The starting design was a 122-residue nanobody modelled against the ATP synthase epsilon chain of Prochlorococcus marinus, lying across the target's strands with both its CDRs and its framework. The increases, decreases and neutral effects described here are all computed estimates, as are the structures, and none was measured.

Target: MSLTLRVLAPDQSVFDGTAEEVILPSTTGLIGILPGHISLVTALDIGVMRVRTNGAWNSIALMGGFAEVEADDVTVLVNGAELGDSIDATTAEAELEQAKAKVSQMEGQEPSTEKIKAQQTFNRARARVQATK

Starting nanobody: QVQLQESGGGSVQPGGSLTLSCAASGYTYKVYFWGWFRQAPGKENEGVAAISTRLGLTTYADSVKGRFTISRDNAKDTVYLRMNSLKPEDTAIYYCASLHLLKGTGIPDDYWGQGTQVTVSS

Predicted starting complex, target first:
Amino acid sequence: MSLTLRVLAPDQSVFDGTAEEVILPSTTGLIGILPGHISLVTALDIGVMRVRTNGAWNSIALMGGFAEVEADDVTVLVNGAELGDSIDATTAEAELEQAKAKVSQMEGQEPSTEKIKAQQTFNRARARVQATK
Amino acid sequence: QVQLQESGGGSVQPGGSLTLSCAASGYTYKVYFWGWFRQAPGKENEGVAAISTRLGLTTYADSVKGRFTISRDNAKDTVYLRMNSLKPEDTAIYYCASLHLLKGTGIPDDYWGQGTQVTVSS
């Protein structure tokens, strides 16, 4: 038994194939999808989606969006997505260090637009590094 | 070829309301999923609201829950986003996206609109 999975972003299809299992970074927490899963629609965080094919796990960094599950079809519609295998781990680690440093510099400050942006940049960088592993 | 056209954007004061619409045209097969996304200046795009027409289910970003309502008119191939109690933080370009099932295959195909500006300022 298998799922059909499509990960769609503007101007491209990032993944189109079958999967044994999908783990989604839902805003309510990680949700594991296996064949026979009930129907759902969920919002997705900036985070890592994991896909198991042929017994092996692969990762996709997602920049937020939505997913629909119905009749073993999983469709992910997102603002941006990157296959983990396409991300340069060294560059991603460096970007994460920069983003982490900026968040640390703002620790203890009152909420502001700049603090929110720094946190989002950190979340994106963390997701990209996690997708490389 | 399918085209999505957003409308209803504009400028409003804080606390005001707007309704966005997005209509699909061209060689359309039935839309089964609509999504609204937005991009504020200097921020990443985010998903705002979505509706599965085949499941009758909706979901919203926490930041708009209780203020925004997504709905659709299947006869017109149109989705709406009713935005109440607007805040300056809602200022963004709003984009719609749709998923269509191709006849005979069940393969989803996605389309994205050009965007409409919403500005909330005093």
């Amino acid at each position: 038994m298998s799922l059909t999975l499509r990960v769609l972003a503007p101007d491209q299809s990032v993944f189109d194939g079958t999967a044994e299992e999908v783990i989604l970074p839902s805003t309510t927490g990680l949700i594991g999808i296996l064949p026979g899963h009930i129907s759902l629609v969920t919002a997705l965080d900036i985070g890592v989606m994991r896909v198991r094919t042929n017994g092996a796990w692969n990762s996709i960094a997602l920049m937020g969006g939505f997913a629909e599950v119905e009749a073993d079809d999983v469709t992910v519609l997102v603002n941006g997505a990157e296959l983990g295998d396409s991300i340069d781990a060294t560059t991603a680690e460096a970007e994460l260090e920069q983003a982490k440093a900026k968040v640390s510099q703002m620790e203890g400050q009152e909420p502001s637009t700049e603090k929110i942006k720094a946190q989002q940049t950190f979340n994106r960088a963390r997701a990209r590094v996690q997708a490389t592993k | 070829q399918v085209q999505l056209q957003e409308s209803g954007g504009g400028s409003v004061q804080p606390g005001g309301s707007l309704t966005l619409s997005c209509a699909a045209s061209g060689y359309t097969y039935k839309v089964y999923f609509w999504g609204w996304f937005r991009q504020a200046p200097g921020k990443e795009n985010e998903g705002v609201a979505a509706i599965s027409t085949r499941l009758g289910l909706t979901t919203y970003a926490d930041s708009v829950k209780g203020r925004f309502t997504i709905s659709r008119d299947n006869a017109k191939d149109t989705v709406y986003l009713r935005m109440n109690s607007l805040k300056p933080e809602d200022t963004a370009i709003y984009y719609c996206a749709s998923l269509h099932l191709l006849k005979g295959t069940g393969i989803p195909d996605d389309y994205w609109g050009q965007g409409t500006q919403v500005t909330v300022s005093s």

Numbering runs sequentially along each chain, without an antibody scheme. The nanobody's Phe33, Phe37, Ala50, Thr59, Leu99 and Trp112 covered a greasy surface formed by the target's Val41, Phe66 and Leu77. Beside it, the nanobody's Tyr32, Ser52 and Arg54 gathered around target Glu68. Each trial was compared with the reference, meaning the best design up to that point.

Trial 1 changed threonine 59 to leucine in CDR2 and was predicted to be harmful. Leucine met the same target residues, Val41, Thr42 and Phe66. The nanobody's Arg54 gained a salt bridge to target Asp73, but its Phe33 lost touch with Val41, so the larger side chain may have disturbed the neighbouring packing.

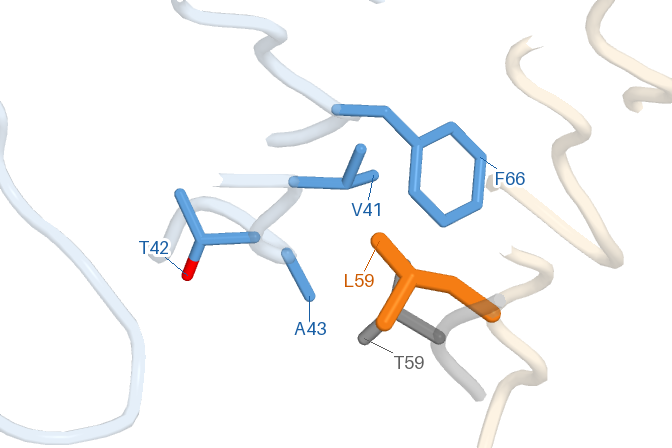
Threonine 59 to leucine beside target Val41, Thr42 and Phe66, with the old side chain gray, the new one orange and target residues blue. Only one of the repeated predictions is pictured each time, with dashes for its possible hydrogen bonds; some don't hold up in repeat predictions, and the text doesn't count them.

Trial 2 combined phenylalanine 33 to tyrosine in CDR1 with proline 108 to glycine in CDR3, and the prediction was that this was very harmful. Phe33 had sat among target Val41, Phe66, Glu68 and Leu77, and Pro108 against Arg6. The variant could not be placed reliably, leaving no new contacts to interpret.

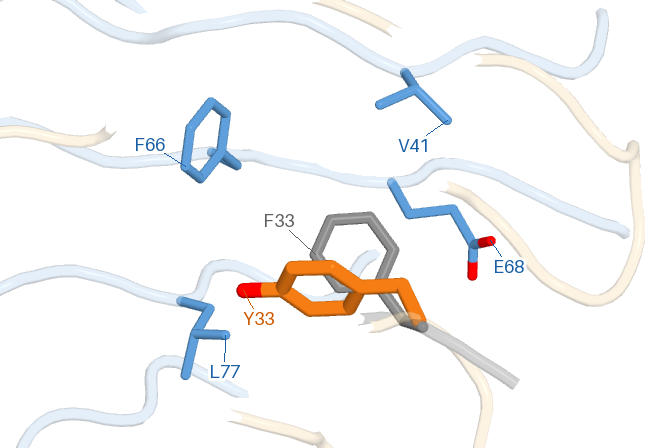
Phenylalanine 33 to tyrosine, laid onto the earlier design's pose, with target Val41, Phe66, Glu68 and Leu77.

In trial 3, aspartate 109 to arginine in CDR3 was predicted to be helpful. Neither side chain made a lasting contact with the target. The nanobody's Asn45 gained a hydrogen bond to target Asn79, but the contacts offered little explanation beyond that. Arg109 was carried forward.

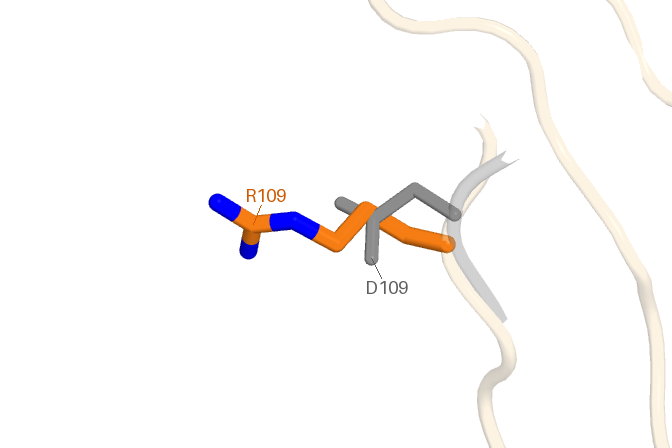
Aspartate 109 to arginine, with no target residue near enough to draw.

Trial 4 paired serine 52 to glutamine in CDR2 with aspartate 110 to tyrosine in CDR3, a combination predicted to be strongly harmful. Glutamine traded serine's hydrogen bond to target Glu68 for one to Glu70, and tyrosine reached beyond Leu8 to Ala9 and Leu77. Meanwhile, framework Phe37 lost target Gly65 and Leu77. The added bulk may have shifted the central packing, though neither mutation was isolated.

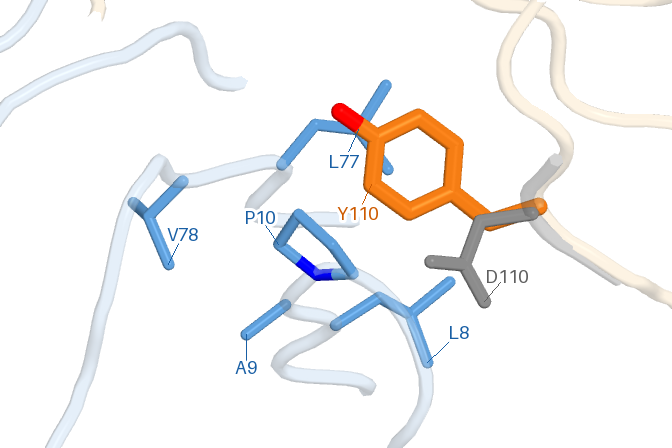
Aspartate 110 to tyrosine near target Leu8, Ala9 and Leu77.

Trial 5, tyrosine 32 to arginine in CDR1 plus proline 108 to lysine, came out as harmful in the prediction. Arginine formed salt bridges with target Glu68 and Asp73, while lysine kept the Arg6 contact and added bonds to Asp73 and Thr75. However, the nanobody's Phe33 lost Val41, and its Ser52 and Arg54 let go of Glu68, with Arg54 turning to Glu70. The new charge pairs did not add up to a net gain.

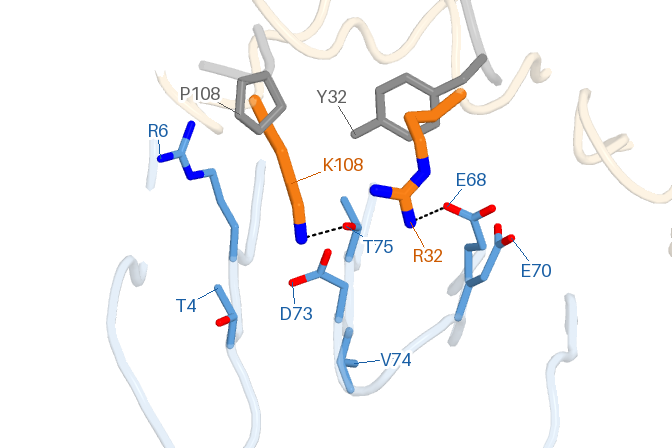
Tyrosine 32 to arginine and proline 108 to lysine, with target Arg6, Glu68, Asp73 and Thr75.

For trial 6, tyrosine 32 to lysine and glycine 106 to aspartate in CDR3 were together predicted to be helpful. Lysine kept tyrosine's contact with target Glu68 and formed salt bridges to it and Asp73. Aspartate just grazed Arg6, where glycine had made no steady contact. Ser52 and Arg54 rearranged as in trial 5, but Phe33 held on to Val41. Both mutations plausibly suited the local charges, and both entered the reference, with the credit undivided.

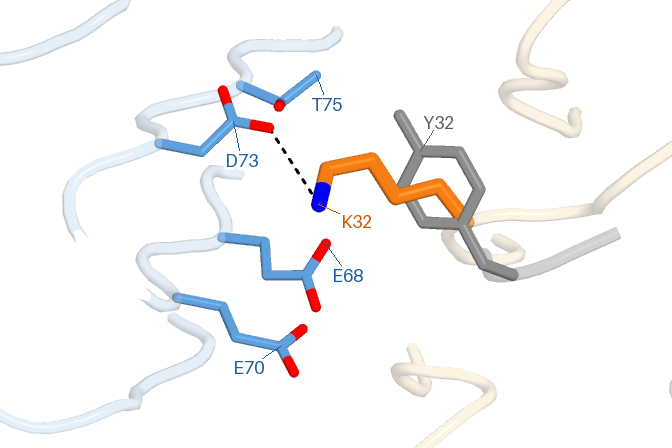
Tyrosine 32 to lysine beside target Glu68, Glu70, Asp73 and Thr75.

Trial 7 took alanine 50 to tyrosine in CDR2, with a predicted effect that was very harmful. Alanine had touched only target Phe66, whereas tyrosine also reached Val41 and hydrogen-bonded to Glu68. The nanobody's Lys32 and Phe33 both lost Glu68, suggesting that the ring had intruded on space its neighbours needed.

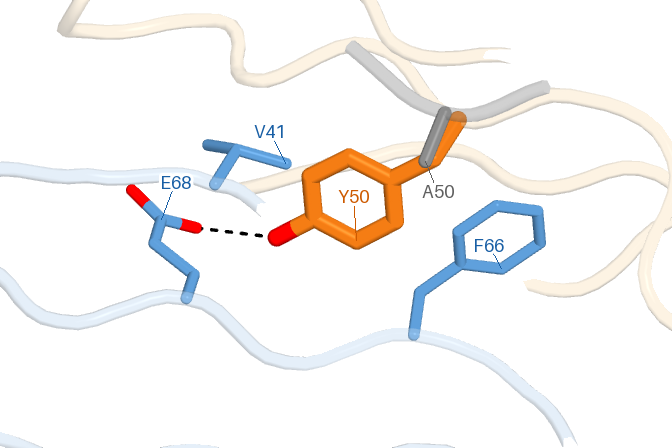
Alanine 50 to tyrosine with target Val41, Phe66 and Glu68.

Alanine 97 to methionine, at the base of CDR3, was predicted to be harmful in trial 8. Methionine turned a marginal contact with target Leu77 into a full one, but the nanobody's Asp110 lost Leu8 and its Trp112 lost Pro10. Filling this spot may have pushed the adjoining stretch away.

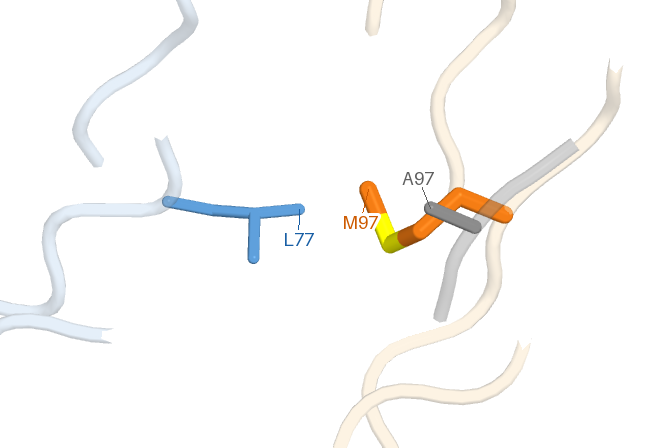
Alanine 97 to methionine next to target Leu77.

Trial 9 changed proline 108 to leucine and was predicted to be helpful. Leucine kept the contact with target Arg6 and extended to Thr75, probably covering the nonpolar parts of both side chains. Farther off, the nanobody's Glu44 settled against target Gln120, and Ser52 replaced Lys32 in nestling against Glu68, although the lysine's salt bridges remained. Leu108 joined the reference.

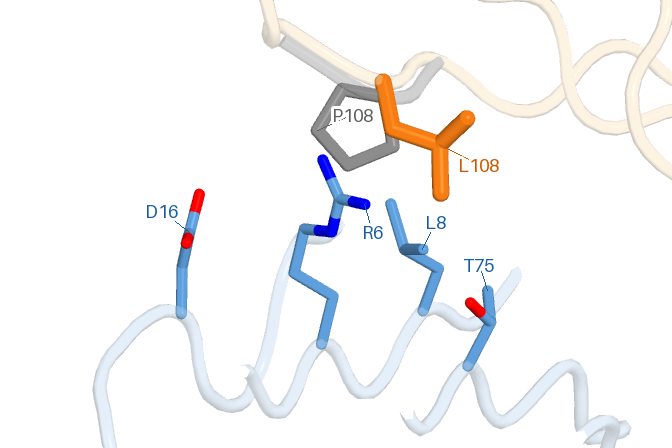
Proline 108 to leucine near target Arg6, Leu8 and Thr75.

In trial 10, arginine 54 to lysine in CDR2 was predicted to be harmless, with no real change either way. Lysine preserved the salt bridge to target Glu70, so either positive side chain appeared to serve. The reference kept arginine.

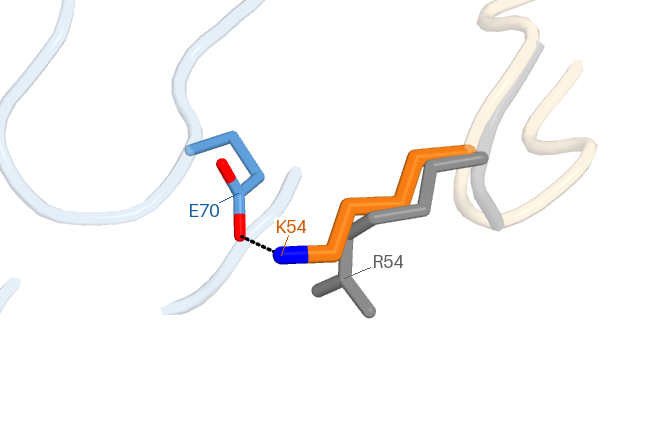
Arginine 54 to lysine beside target Glu70.

Trial 11 joined phenylalanine 33 to valine with threonine 59 to lysine, and the pair was predicted to be severely harmful. Valine retained only target Glu68, giving up Val41, Phe66 and Leu77. Lysine kept threonine's packing partners but lost the hydrogen bond it had by then made to the backbone of target Ala43. The reference's salt bridge from Asp106 to target Arg6 also disappeared. Either mutation could have been responsible.

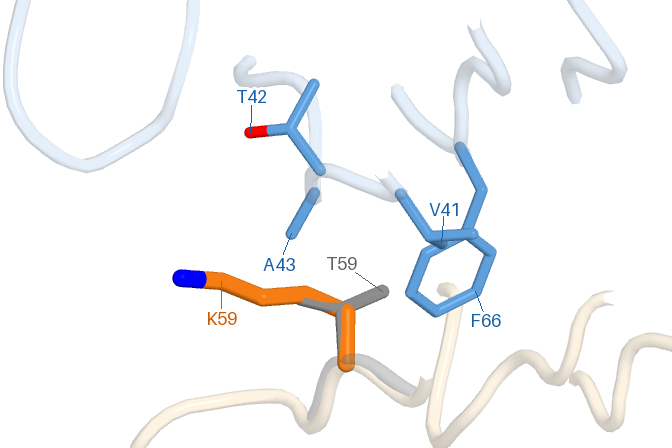
Threonine 59 to lysine with target Val41, Thr42, Ala43 and Phe66.

Trial 12 made phenylalanine 33 to tyrosine on its own, which was predicted to be very harmful. The new hydroxyl found hydrogen bonds to the backbone of target Thr75 and Leu77, but the ring left Val41 and Phe66. Satisfying that polar group apparently drew it off the hydrophobic patch. This mutation alone might therefore have accounted for trial 2.

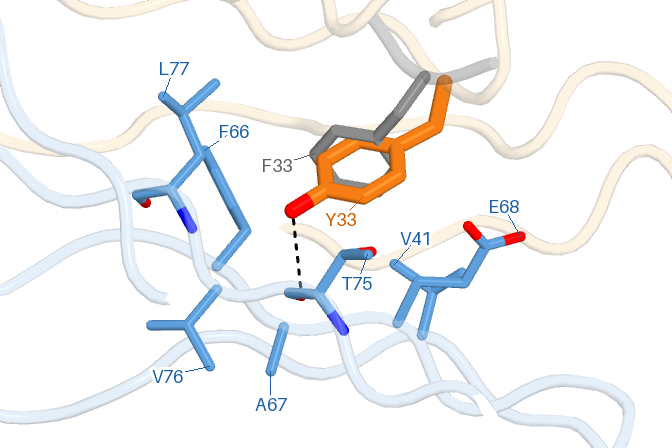
Phenylalanine 33 to tyrosine among target Val41, Phe66, Thr75 and Leu77.

Phenylalanine 33 to leucine, in trial 13, was predicted to be harmless, leaving the design about level. Of phenylalanine's partners, leucine kept only target Val41, while the nanobody's Lys32 moved closer to Glu68 and Thr59 to Ala43. An aromatic ring thus seemed dispensable if a nonpolar side chain still reached Val41. Phe33 stayed in the reference.

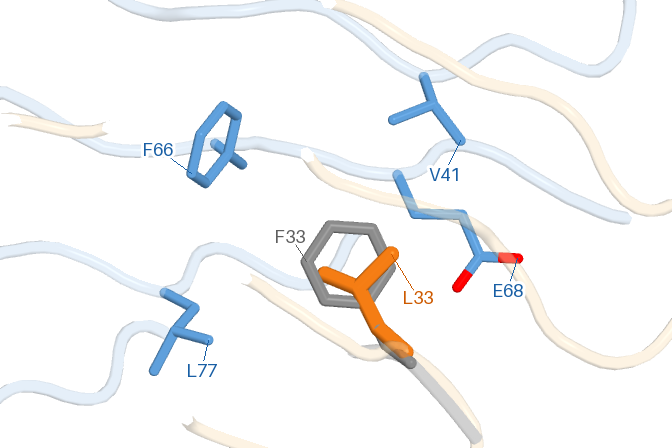
Phenylalanine 33 to leucine with target Val41, Phe66, Glu68 and Leu77.

Trial 14 introduced phenylalanine 33 to arginine and serine 52 to alanine, together predicted to be highly harmful. Both original residues had touched target Glu68, but the variant gave no trustworthy binding arrangement. A charge in Phe33's largely greasy site was a plausible cause, though the serine mutation could not be excluded.

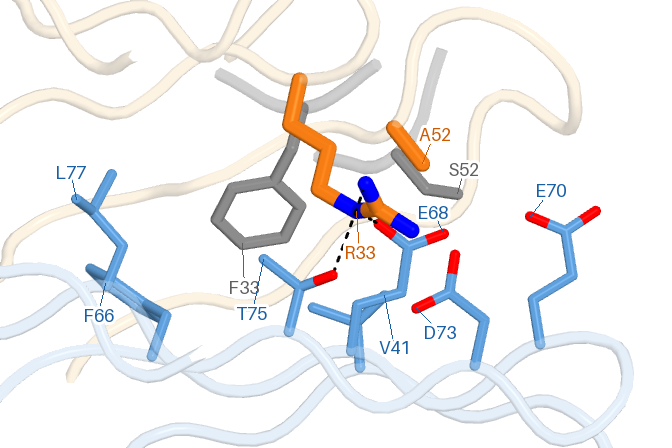
Phenylalanine 33 to arginine and serine 52 to alanine near target Val41, Phe66, Glu68 and Leu77.

In trial 15 the mutations were phenylalanine 33 to asparagine and arginine 54 to tyrosine, and the predicted result was very harmful. Asparagine hydrogen-bonded to target Glu68 but abandoned the hydrophobic contacts. Tyrosine only brushed Glu70, where arginine had formed a salt bridge. Both losses could have contributed.

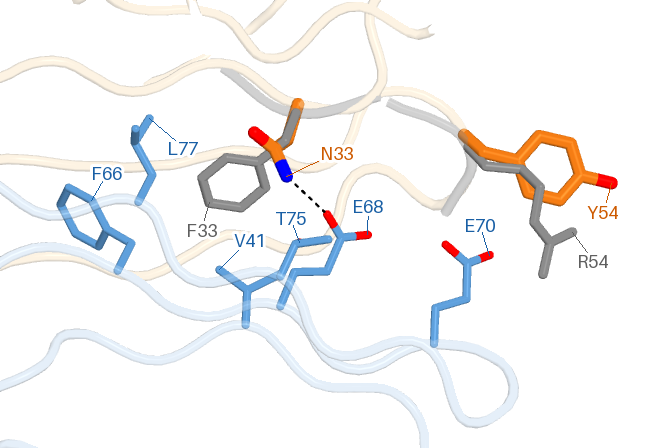
Phenylalanine 33 to asparagine and arginine 54 to tyrosine, with target Val41, Phe66, Glu68 and Glu70.

Trial 16, leucine 57 to arginine in CDR2, was predicted to be harmful. Leucine had rested against target Ser39, Leu40 and Val41. Arginine lost Leu40 and found no salt bridge, so its charge probably brought nothing to offset the poorer fit.

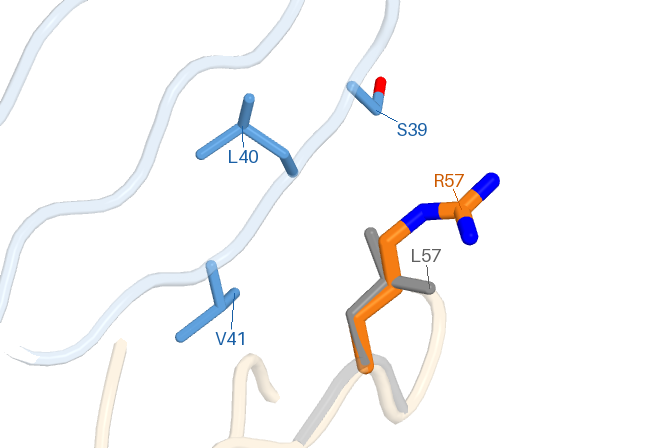
Leucine 57 to arginine beside target Ser39, Leu40 and Val41.

Threonine 28 to glycine in CDR1 was predicted to be harmless in trial 17, making essentially no difference. Neither residue engaged the target consistently, which fitted a position outside the interface. The mutation was not kept.

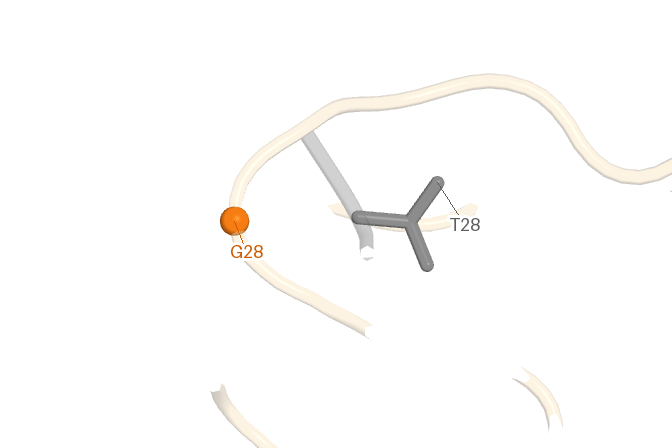
Threonine 28 to glycine, with the old binder laid onto the new pose and no target residue close enough to draw.

Trial 18 combined alanine 50 to threonine with leucine 108 to tryptophan and was predicted to be very harmful. The original residues had touched target Phe66 and the Arg6 and Thr75 pair, respectively, and the variant had no dependable pose. Crowding at position 50 would have been consistent with trial 7, but the large tryptophan was also a suspect.

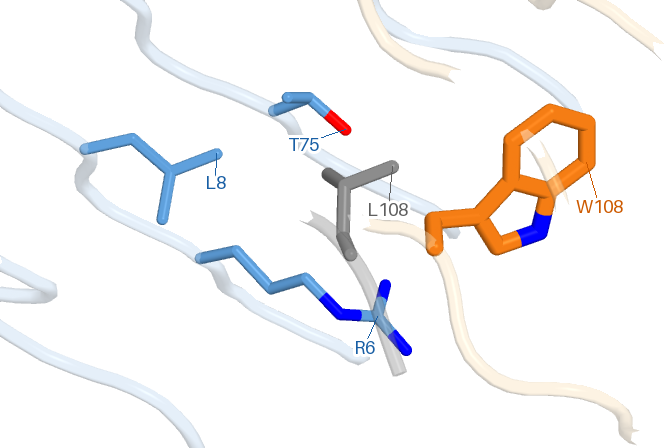
Leucine 108 to tryptophan near target Arg6, Leu8 and Thr75.

The best design overall was the reference from trial 9, carrying tyrosine 32 to lysine, glycine 106 to aspartate, proline 108 to leucine and aspartate 109 to arginine. It was predicted to be far better than the start, with a confidently modelled interface.

Final nanobody: QVQLQESGGGSVQPGGSLTLSCAASGYTYKVKFWGWFRQAPGKENEGVAAISTRLGLTTYADSVKGRFTISRDNAKDTVYLRMNSLKPEDTAIYYCASLHLLKGTDILRDYWGQGTQVTVSS

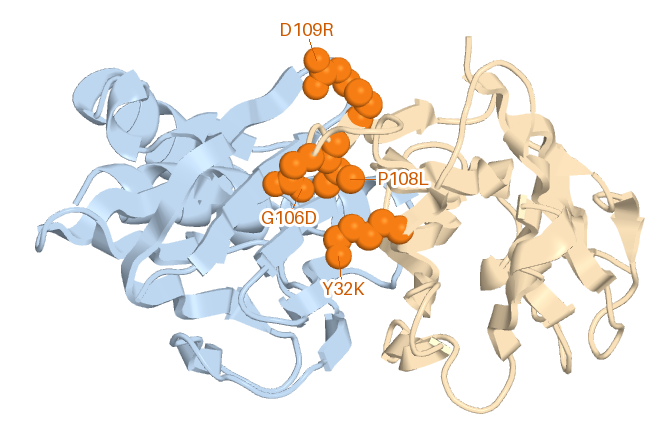
The whole final complex, with the target pale blue, the binder pale orange and side chains that differ from the start as orange spheres.

For this target, the predictions favored a snug, largely nonpolar cover over its Val41, Phe66 and Leu77. On the nanobody, that meant phenylalanine or leucine at 33, little alanines at 50 and 97, leucine at 57 and threonine at 59. Phe37, Leu99 and Trp112 completed the cover, and Glu44 and Asn45 reached target Gln120 and Asn79, though none of these was varied.

Around that centre, the predictions favored complementary charges: lysine at 32 facing target Glu68 and Asp73, arginine or lysine at 54 facing Glu70, and aspartate at 106 facing Arg6, with 32 and 106 supported only as a pair. Leucine at 108 suited the surface of target Arg6 and Thr75, and arginine at 109 was preferred for reasons that remained unclear.

The predictions argued against polar groups at 33, even a single hydroxyl, against arginine at 57, and against added bulk at 50, 59 or 97. Extra contacts at a mutated position were often a poor bargain when neighbouring residues lost their own.